Engineer: The target is the COX assembly mitochondrial protein from Exobasidiomycetes.

Target sequence: MSSAYQSQSQSQSQYALSNRESDELNKKVKAEALVKCDAVVREFADCASGRTVSVAWACRDLHKQMQNCLRPHTGGEALERARMQYLAEKRAPR

Starting binder: SEERRYFYKLLRILRERDPDAADMAEEFLKRPGISAAVALQFAIAPLMAGGHPDAEEVIREVLA

Predicted starting complex, target first:
Amino acid sequence: MSSAYQSQSQSQSQYALSNRESDELNKKVKAEALVKCDAVVREFADCASGRTVSVAWACRDLHKQMQNCLRPHTGGEALERARMQYLAEKRAPR
Amino acid sequence: SEERRYFYKLLRILRERDPDAADMAEEFLKRPGISAAVALQFAIAPLMAGGHPDAEEVIREVLA
Repeated sequence: MSSAYQSQSQSQSQYALSNRESDELNKKVKAEALVKCDAVVREFADCASGRTVSVAWACRDLHKQMQNCLRPHTGGEALERARMQYLAEKRAPR
Repeated sequence: SEERRYFYKLLRILRERDPDAADMAEEFLKRPGISAAVALQFAIAPLMAGGHPDAEEVIREVLA
């Protein structure tokens, strides 16, 4: 009856995010990642405060530590999980 | 502020080449207690590492 192709097409139509929704979800995931990594974010911010010239060199280890903390929270798997949760909420029975 | 003006100028350049990094920098600025100067430095670091020629002009202006 329903083929995989037809189901995927219909599901994709039901699960589509607008460009604005997708953009806002990406930003929300990134905001949450910064909260989860707040400790190292603050360490970087403290290092960068009062510096004007050499932040990229002086704070590079903290920058790397911050990016390492952020990476799993902003990667494709985290984003896909957030996207599926959002779509499930959007499709929830009324 | 002047740092906020430079920050958004850098974001326009960054968004063309690395939209995820631009979004990340914008969210970083929104964190409580993060100044525009610190957010600018957050955005500069990945551009310095990535070798973005267009960004080097903006970075030179900021650091001048």

None of these binders has been made or tested, so every structure and binding effect is a prediction.

The binder's Ala45 rests against target His63. Tell me whether A45S is predicted to gain or lose affinity.

Analyst: Neither; predicted affinity is about the same, so Ala45 stays. Serine meets the same histidine, and its added hydroxyl appears to contribute little.

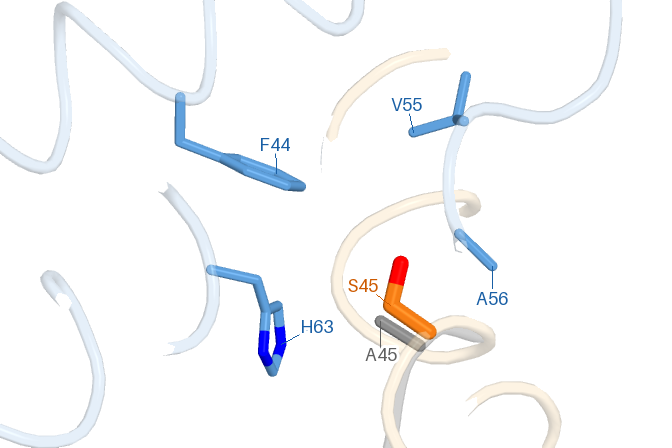
A45S is shown with the old side chain in gray, the new one in orange, and target Phe44, Val55, Ala56 and His63 in blue. Only one of the repeated predictions is pictured each time, with dashes for its possible hydrogen bonds; a bond that most other predictions lack is treated as absent in the text.

Engineer: In the binder, Asp23 touches target Lys30, Met24 lies against target Lys30, Leu34 and Leu70, and Pro32 grazes target Arg42. Does D23H/M24Y/P32Q bind less well in the predictions than the starting design?

Analyst: Yes, it is predicted to bind far less well. It cannot be placed reliably on the target, so there are no new contacts to interpret. A rigid tyrosine may fit poorly where flexible methionine sits, but any of the three mutations could be responsible.

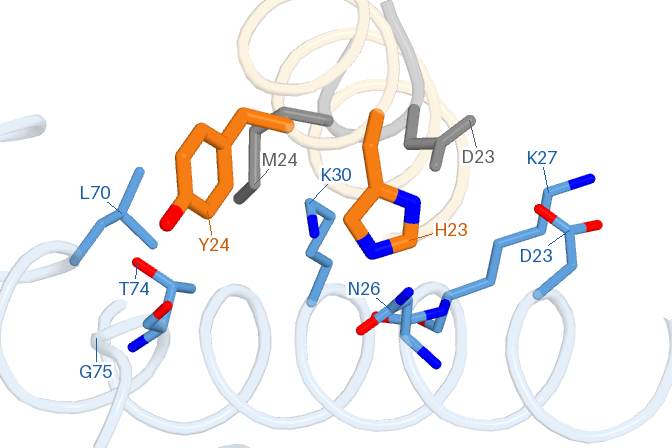
M24Y and D23H are laid onto the earlier design's pose, near target Lys27, Lys30, Leu70 and Thr74.

Engineer: Met48, on the binder's third helix, contacts target Ala56. Is M48E expected to bind more tightly than the starting design?

Analyst: No, predicted binding is essentially unchanged, and Met48 stays. Glutamate only brushes that alanine, which suggests the methionine contact is worth little in this design.

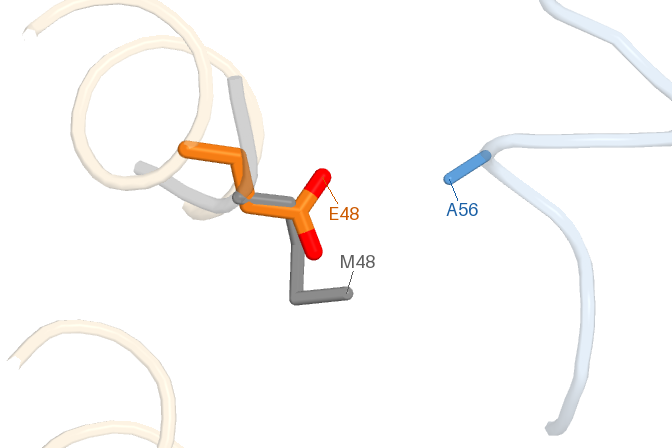
M48E is shown beside target Ala56.

Engineer: Binder Asp20 forms a salt bridge with target Lys30, and binder Pro46 skims target His63. The binder's Arg31 touches target Leu34 and Val35 and pairs with target Asp38, but sits near the like charge of target Arg42. Would D20W/R31D/P46Y be predicted to bind better or worse?

Analyst: Neither; it is modelled as about the same, so the starting design stands. Trp20 spreads over target Gln67, Leu70, Arg71 and Thr74, hydrogen bonding to the threonine. Asp31 pairs with target Arg42, and Tyr46 meets target His63 and hydrogen bonds to target Gln67. Lost packing elsewhere, on target Phe44 and Val55, may offset these gains.

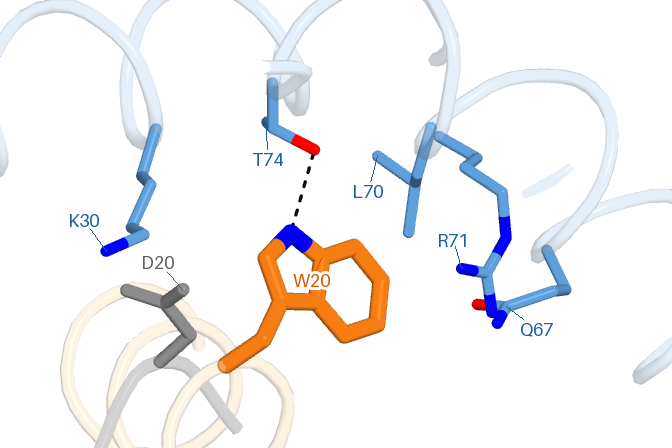
D20W is shown among target Lys30, Gln67, Leu70, Arg71 and Thr74.

Engineer: Binder Glu27 lies against target Lys27 and Ala31, and binder Gln41 against target Val55. Give me a call on E27Q/Q41G: keep, cut, or indifferent?

Analyst: Keep; predicted binding improves, making this the best design so far. Gln27 still touches target Lys27, while Gly41 makes hardly any contact. Binder Ile44 now reaches target Thr52 and Val55, and binder Ala45 reaches target Phe44, although binder Phe28 loses some packing. Removing the side chain at 41 may let the third helix settle closer, but the two mutations are not separated here.

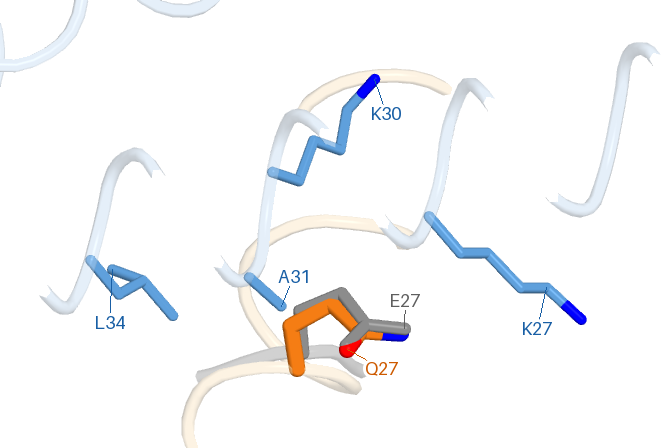
E27Q is shown with target Lys27, Lys30, Ala31 and Leu34.

Engineer: Binder Arg31 still sits by target Leu34, Val35, Asp38 and Arg42. Binder Ala43 has no steady partner, and binder Ala45 touches target Phe44 and His63. Is predicted binding preserved in R31M/A43V/A45S?

Analyst: Preserved and improved in the prediction, so all three carry forward. Met31 nestles against target Leu34 and Val41, Val43 makes no steady contact, and Ser45 retains target His63. Methionine gives up a salt bridge but suits the nonpolar patch and removes the repulsion from target Arg42. That is a plausible reason, though the gain belongs to the set.

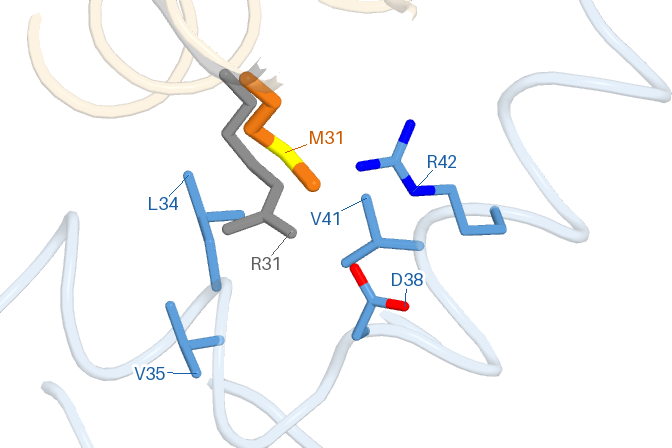
R31M is shown with target Leu34, Val35, Asp38, Val41 and Arg42.

Engineer: In the binder, Asp20 pairs with target Lys30, Ile44 touches target Thr52 and Val55, and Arg60 leans on target Val53. Does D20W/I44F/R60L gain or lose predicted affinity?

Analyst: It loses a great deal of predicted affinity and is dropped. Trp20 again covers the patch around target Leu70 and Thr74, but Phe44 holds only target Val55, and Leu60 has no steady contact. Since D20W also appears in a neutral design, the other two mutations look more suspect, perhaps because they disturb the fit around target Thr52 and Val53.

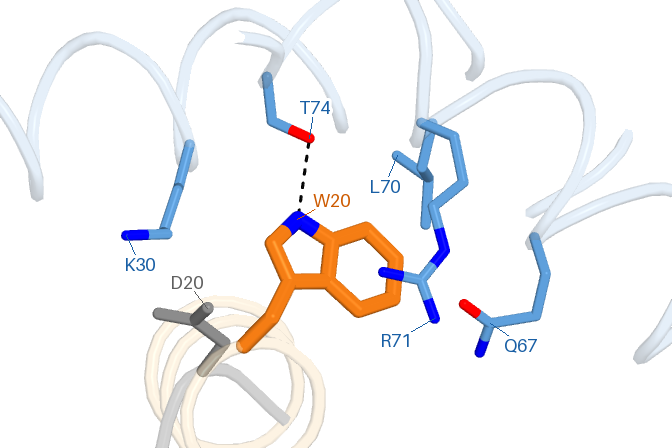
D20W is shown near target Lys30, Gln67, Leu70, Arg71 and Thr74.

Engineer: Binder Asp23 contacts target Lys30, while binder Gln27 now only grazes target Lys27, Lys30, Ala31 and Leu34. Is D23I/Q27Y expected to bind less well than the best design so far?

Analyst: Yes, predicted binding is far worse, and no dependable arrangement of the complex emerges. Both designs that replace Asp23 end this way, hinting that an acid near target Lys30 matters. Both also add a tyrosine to the second helix, however, so the cause remains open.

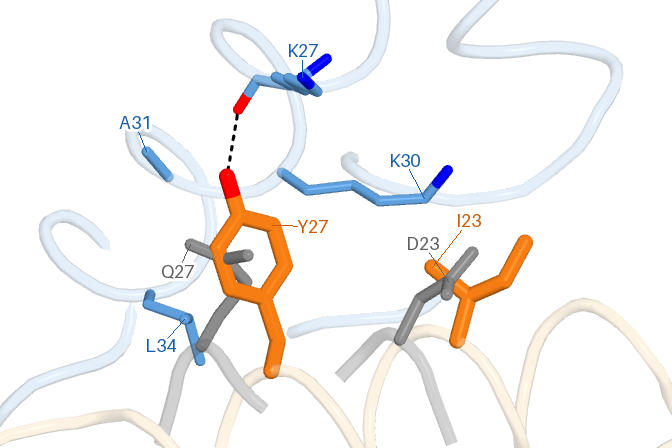
Q27Y and D23I are shown with target Lys27, Lys30, Ala31 and Leu34.

Engineer: Ile34, in a binder loop, brushes target Arg42 and Ala45, and binder Ser45 touches target His63. Is I34M/S45Y modelled to bind more tightly?

Analyst: No, modelled binding is essentially unchanged, and neither mutation is kept. Met34 rests on target Ala45, and Tyr45 reaches target Phe44, Val55, Ala56, Arg60 and His63. There seems to be room for a ring, but the contacts do not explain why filling it brings no gain.

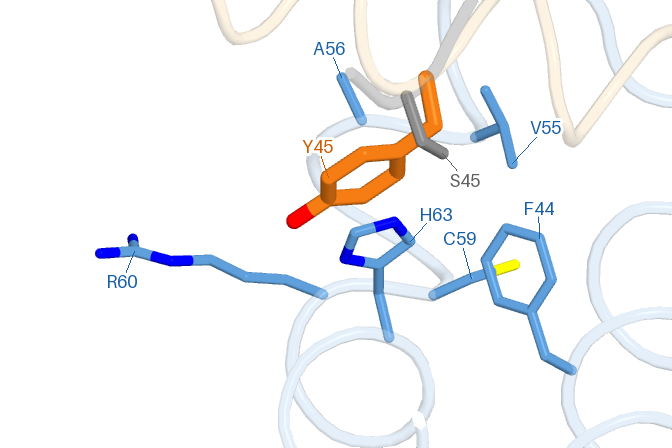
S45Y is shown among target Phe44, Val55, Ala56, Cys59, Arg60 and His63.

Engineer: Pro46, within the binder's third helix, hardly reaches target His63. Would P46T be predicted to bind better or worse than the best design so far?

Analyst: Better, by the prediction, and it carries forward. Thr46 hydrogen bonds to target His63. Binder Phe28 regains target Phe44, and binder Met48 and Glu56 meet target Trp57, while some contacts with target Thr52 and Val53 go. The new bond probably helps, and replacing proline may also relax the helix by restoring a backbone hydrogen bond donor.

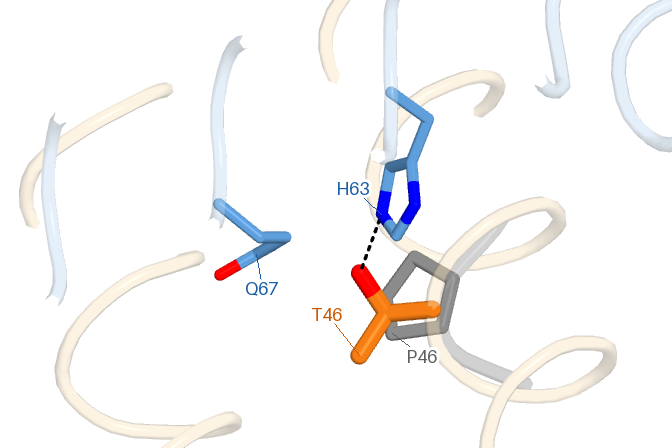
P46T is shown beside target His63 and Gln67.

Engineer: Binder Met24 lies across target Lys30, Leu34 and Leu70. What is your call on M24E: keep, cut, or indifferent?

Analyst: Cut; predicted binding worsens. Glu24 still touches target Lys30 and Leu70 but loses target Leu34, and it forms no salt bridge with the lysine. The likely cost is placing an unpaired charge against a largely nonpolar surface.

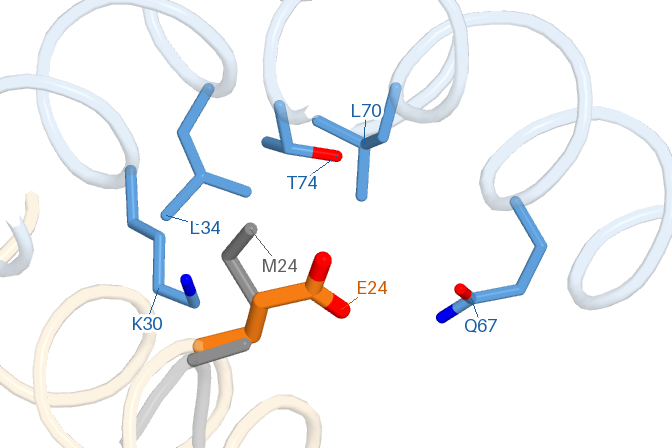
M24E is shown with target Lys30, Leu34, Gln67, Leu70 and Thr74.

Engineer: Binder Gln27 now rests on target Lys27 and Lys30, and binder Ser45 on target Phe44 and His63. Is computed binding preserved in Q27E/S45N?

Analyst: Yes, computed binding is essentially preserved, and the best design so far is unchanged. Glu27 touches the same lysines, while Asn45 keeps target His63 and hydrogen bonds to the backbone of target Val55. Both mutations may be neutral, or their effects may cancel.

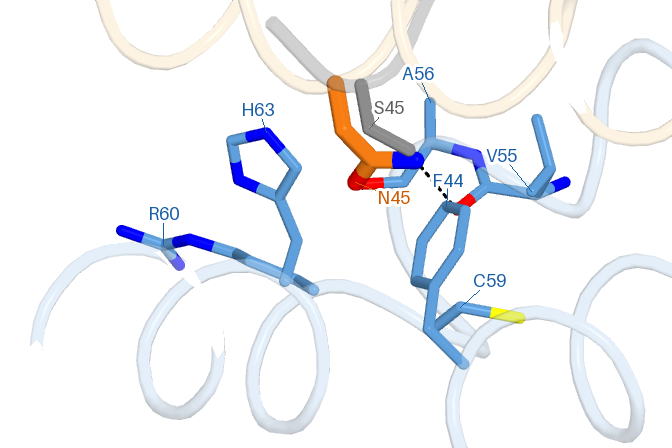
S45N is shown near target Phe44, Val55, Ala56 and His63.

Engineer: On the binder's third helix, Val38 touches target Ala45, Gly41 skims target Phe44 and Val55, and Met48 meets target Ala56 and Trp57. Tell me whether V38T/G41E/M48Y is expected to gain or lose affinity.

Analyst: It is expected to lose affinity. Thr38 keeps target Ala45, Glu41 presses against target Ala48, Arg51, Thr52 and Val55, and Tyr48 trades target Trp57 for target Val53. The loss fits the idea that position 41 is best left small, though the other mutations could contribute.

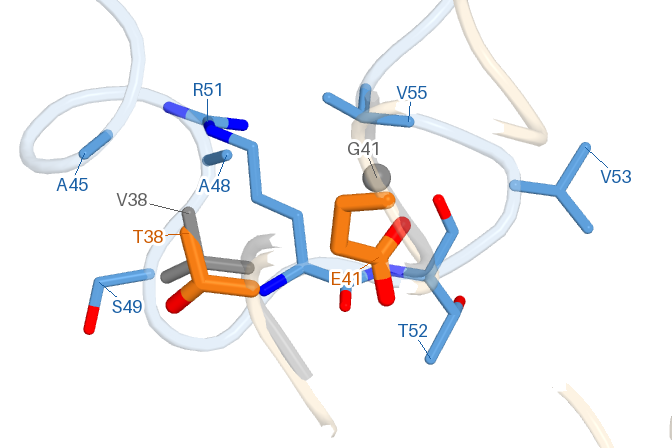
G41E and V38T are shown with target Ala45, Ala48, Arg51, Thr52 and Val55.

Engineer: M24D/V38M replaces the binder methionine on target Lys30, Leu34 and Leu70, and the binder valine on target Ala45. Is it predicted to bind less well than the best design so far?

Analyst: No, it is predicted to bind about as well, though it is not adopted. Asp24 leaves both leucines but forms a salt bridge with target Lys30, and Met38 touches target Ala45 and Ser49. Unlike glutamate at 24, aspartate finds a charge partner, which may repay the lost packing. Met38 could also be compensating.

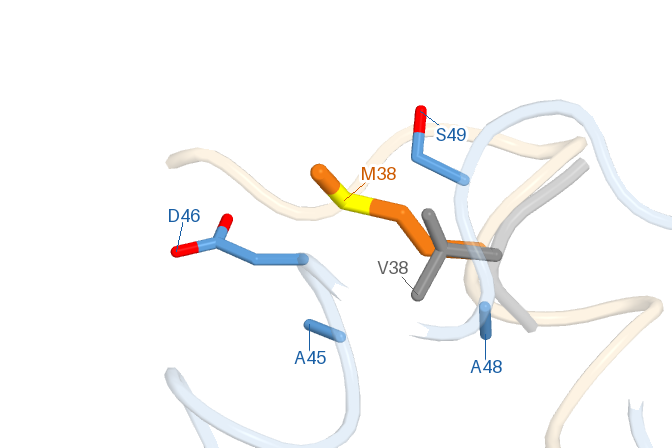
V38M is shown beside target Ala45, Asp46, Ala48 and Ser49.

Engineer: Binder Asp20 pairs with target Lys30, and binder Gln27 touches target Lys27 and Lys30. Does D20E/Q27F bind more tightly in the predictions?

Analyst: No; predicted binding is weaker. Glu20 preserves the salt bridge, and Phe27 keeps both lysines and adds target Ala31, so the contacts offer no clear explanation. An aromatic ring may simply be a poor match for this charged part of the site.

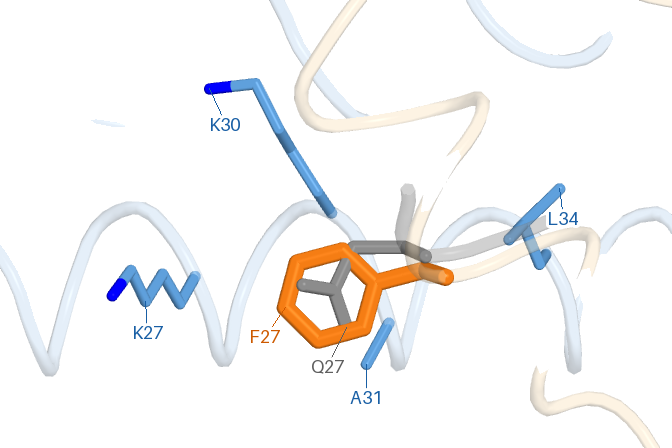
Q27F is shown with target Lys27, Lys30, Ala31 and Leu34.

Engineer: In the binder, Val38 sits on target Ala45, Phe42 on target Phe44 and Met66, and Ile44 on target Val55. Would you expect V38R/F42Q/I44W to bind better or worse?

Analyst: Far worse than the best design so far, according to the prediction. Arg38 gains a salt bridge to target Asp46 and a hydrogen bond to the backbone of target Ala45, and Trp44 covers target Val53, Val55 and Ala56. Gln42, however, loses target Met66. A polar amide on that hydrophobic patch is a likely cost, and this is also the second large loss involving an aromatic at binder position 44.

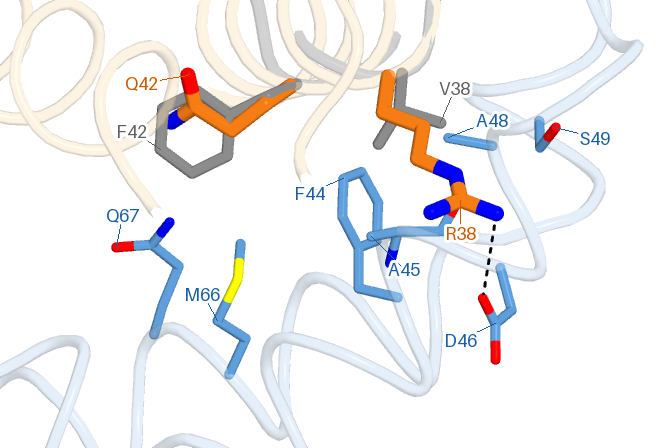
V38R and F42Q are shown with target Phe44, Ala45, Asp46, Ser49 and Met66.

Engineer: Binder Asp20 bridges to target Lys30, binder Val38 touches target Ala45, and binder Leu63 just reaches target Val53. Keep, cut, or indifferent on D20A/V38S/L63M?

Analyst: Indifferent; predicted binding is flat, so nothing carries forward. Ala20 gives up the salt bridge, Ser38 hydrogen bonds to the backbone of target Ala45, and Met63 has no steady partner. The bridge from position 20 appears dispensable, unless the new hydrogen bond makes up for it.

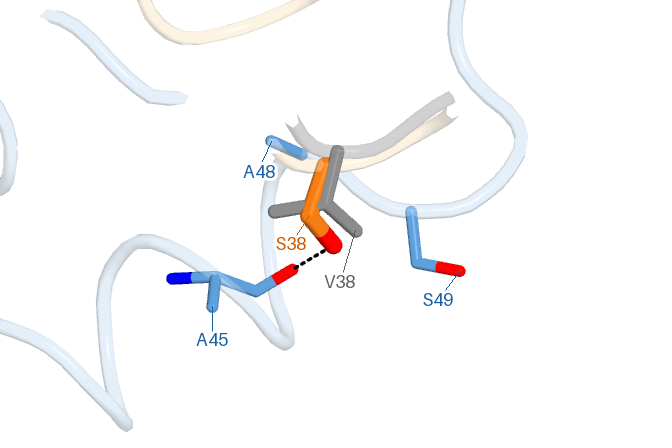
V38S is shown next to target Ala45, Ala48 and Ser49.

Engineer: Binder Gln27 touches target Lys27 and Lys30, and binder Thr46 hydrogen bonds to target His63. Is modelled binding preserved in Q27E/T46P?

Analyst: No, modelled binding is greatly reduced. Glu27 retains only target Lys27, Pro46 cannot make the hydrogen bond, and the contacts with target Phe44 and Trp57 that arrived with threonine disappear. Proline is probably the main cause, since P46T helps on its own and Q27E is tolerated alongside S45N.

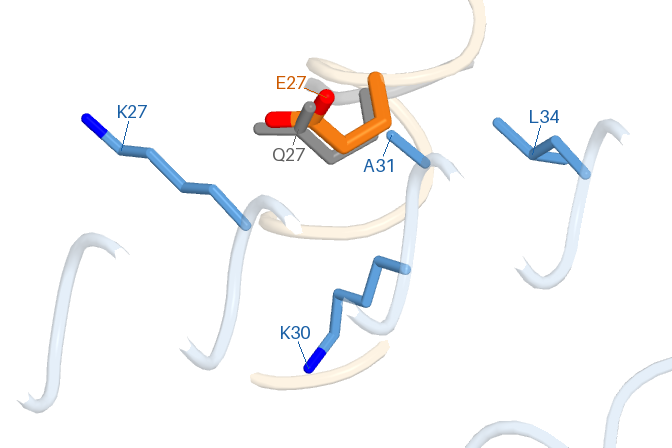
Q27E is shown near target Lys27, Lys30, Ala31 and Leu34.

Engineer: Binder Gln27 lies on target Lys27 and Lys30, binder Phe42 on target Phe44 and Met66, and binder Arg60 on target Val53. Does Q27D/F42Y/R60Y gain or lose predicted affinity?

Analyst: It loses predicted affinity. The shorter Asp27 scarcely reaches the target. Tyr42 keeps both partners and adds a hydrogen bond to target Gln67, Tyr60 stays on target Val53, and binder Met48 loses target Trp57. The lost packing or the cost of burying a hydroxyl may outweigh the new bond.

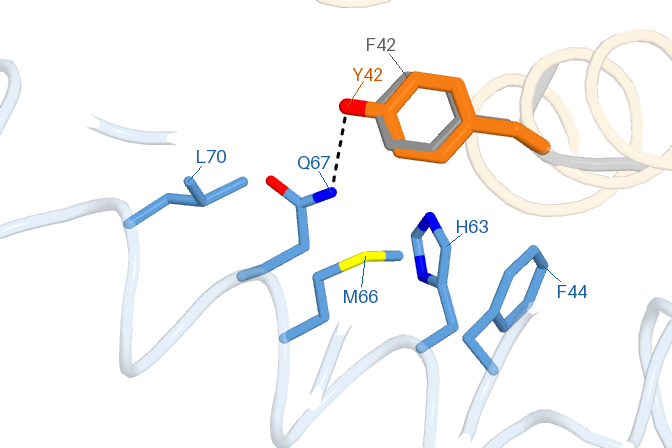
F42Y is shown among target Phe44, His63, Met66, Gln67 and Leu70.

Engineer: Which design is best overall?

Analyst: The one carrying E27Q/R31M/Q41G/A43V/A45S/P46T. It is predicted to bind far better than the start, with a confidently modelled interface.

Its sequence: SEERRYFYKLLRILRERDPDAADMAEQFLKMPGISAAVALGFVISTLMAGGHPDAEEVIREVLA

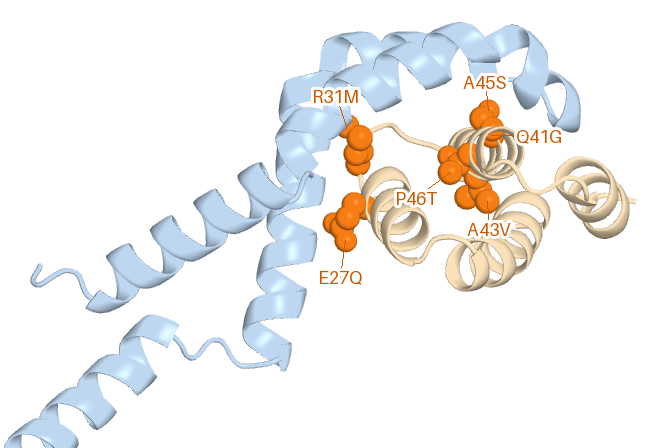
The whole final complex is shown with the target in pale blue, the binder in pale orange, and side chains that differ from the start as orange spheres.

Engineer: What does this target want from a binder?

Analyst: The predictions favor a hydrophobic center, with binder Met24, Phe28, Met31 and Phe42 covering target Leu34, Val41, Phe44, Met66 and Leu70. Beside it, binder Ile44 and Met48 meet target Val55, Ala56 and Trp57. The clearest single gain is binder Thr46, which hydrogen bonds to target His63. Glycine at binder position 41 and polar Asp23 and Gln27 facing the target's lysines also look favorable, though that evidence comes from combined mutations. Binder positions 20, 38 and 45 accept varied side chains.

In the binder, the predictions argue against proline at 46 and glutamate at 24. Less certainly, they disfavor aromatics at 27 and 44, a long side chain at 41, added polarity at 42, and replacing Asp23. Extra contacts alone are a poor guide, since several larger side chains touch more of the target without improving predicted binding.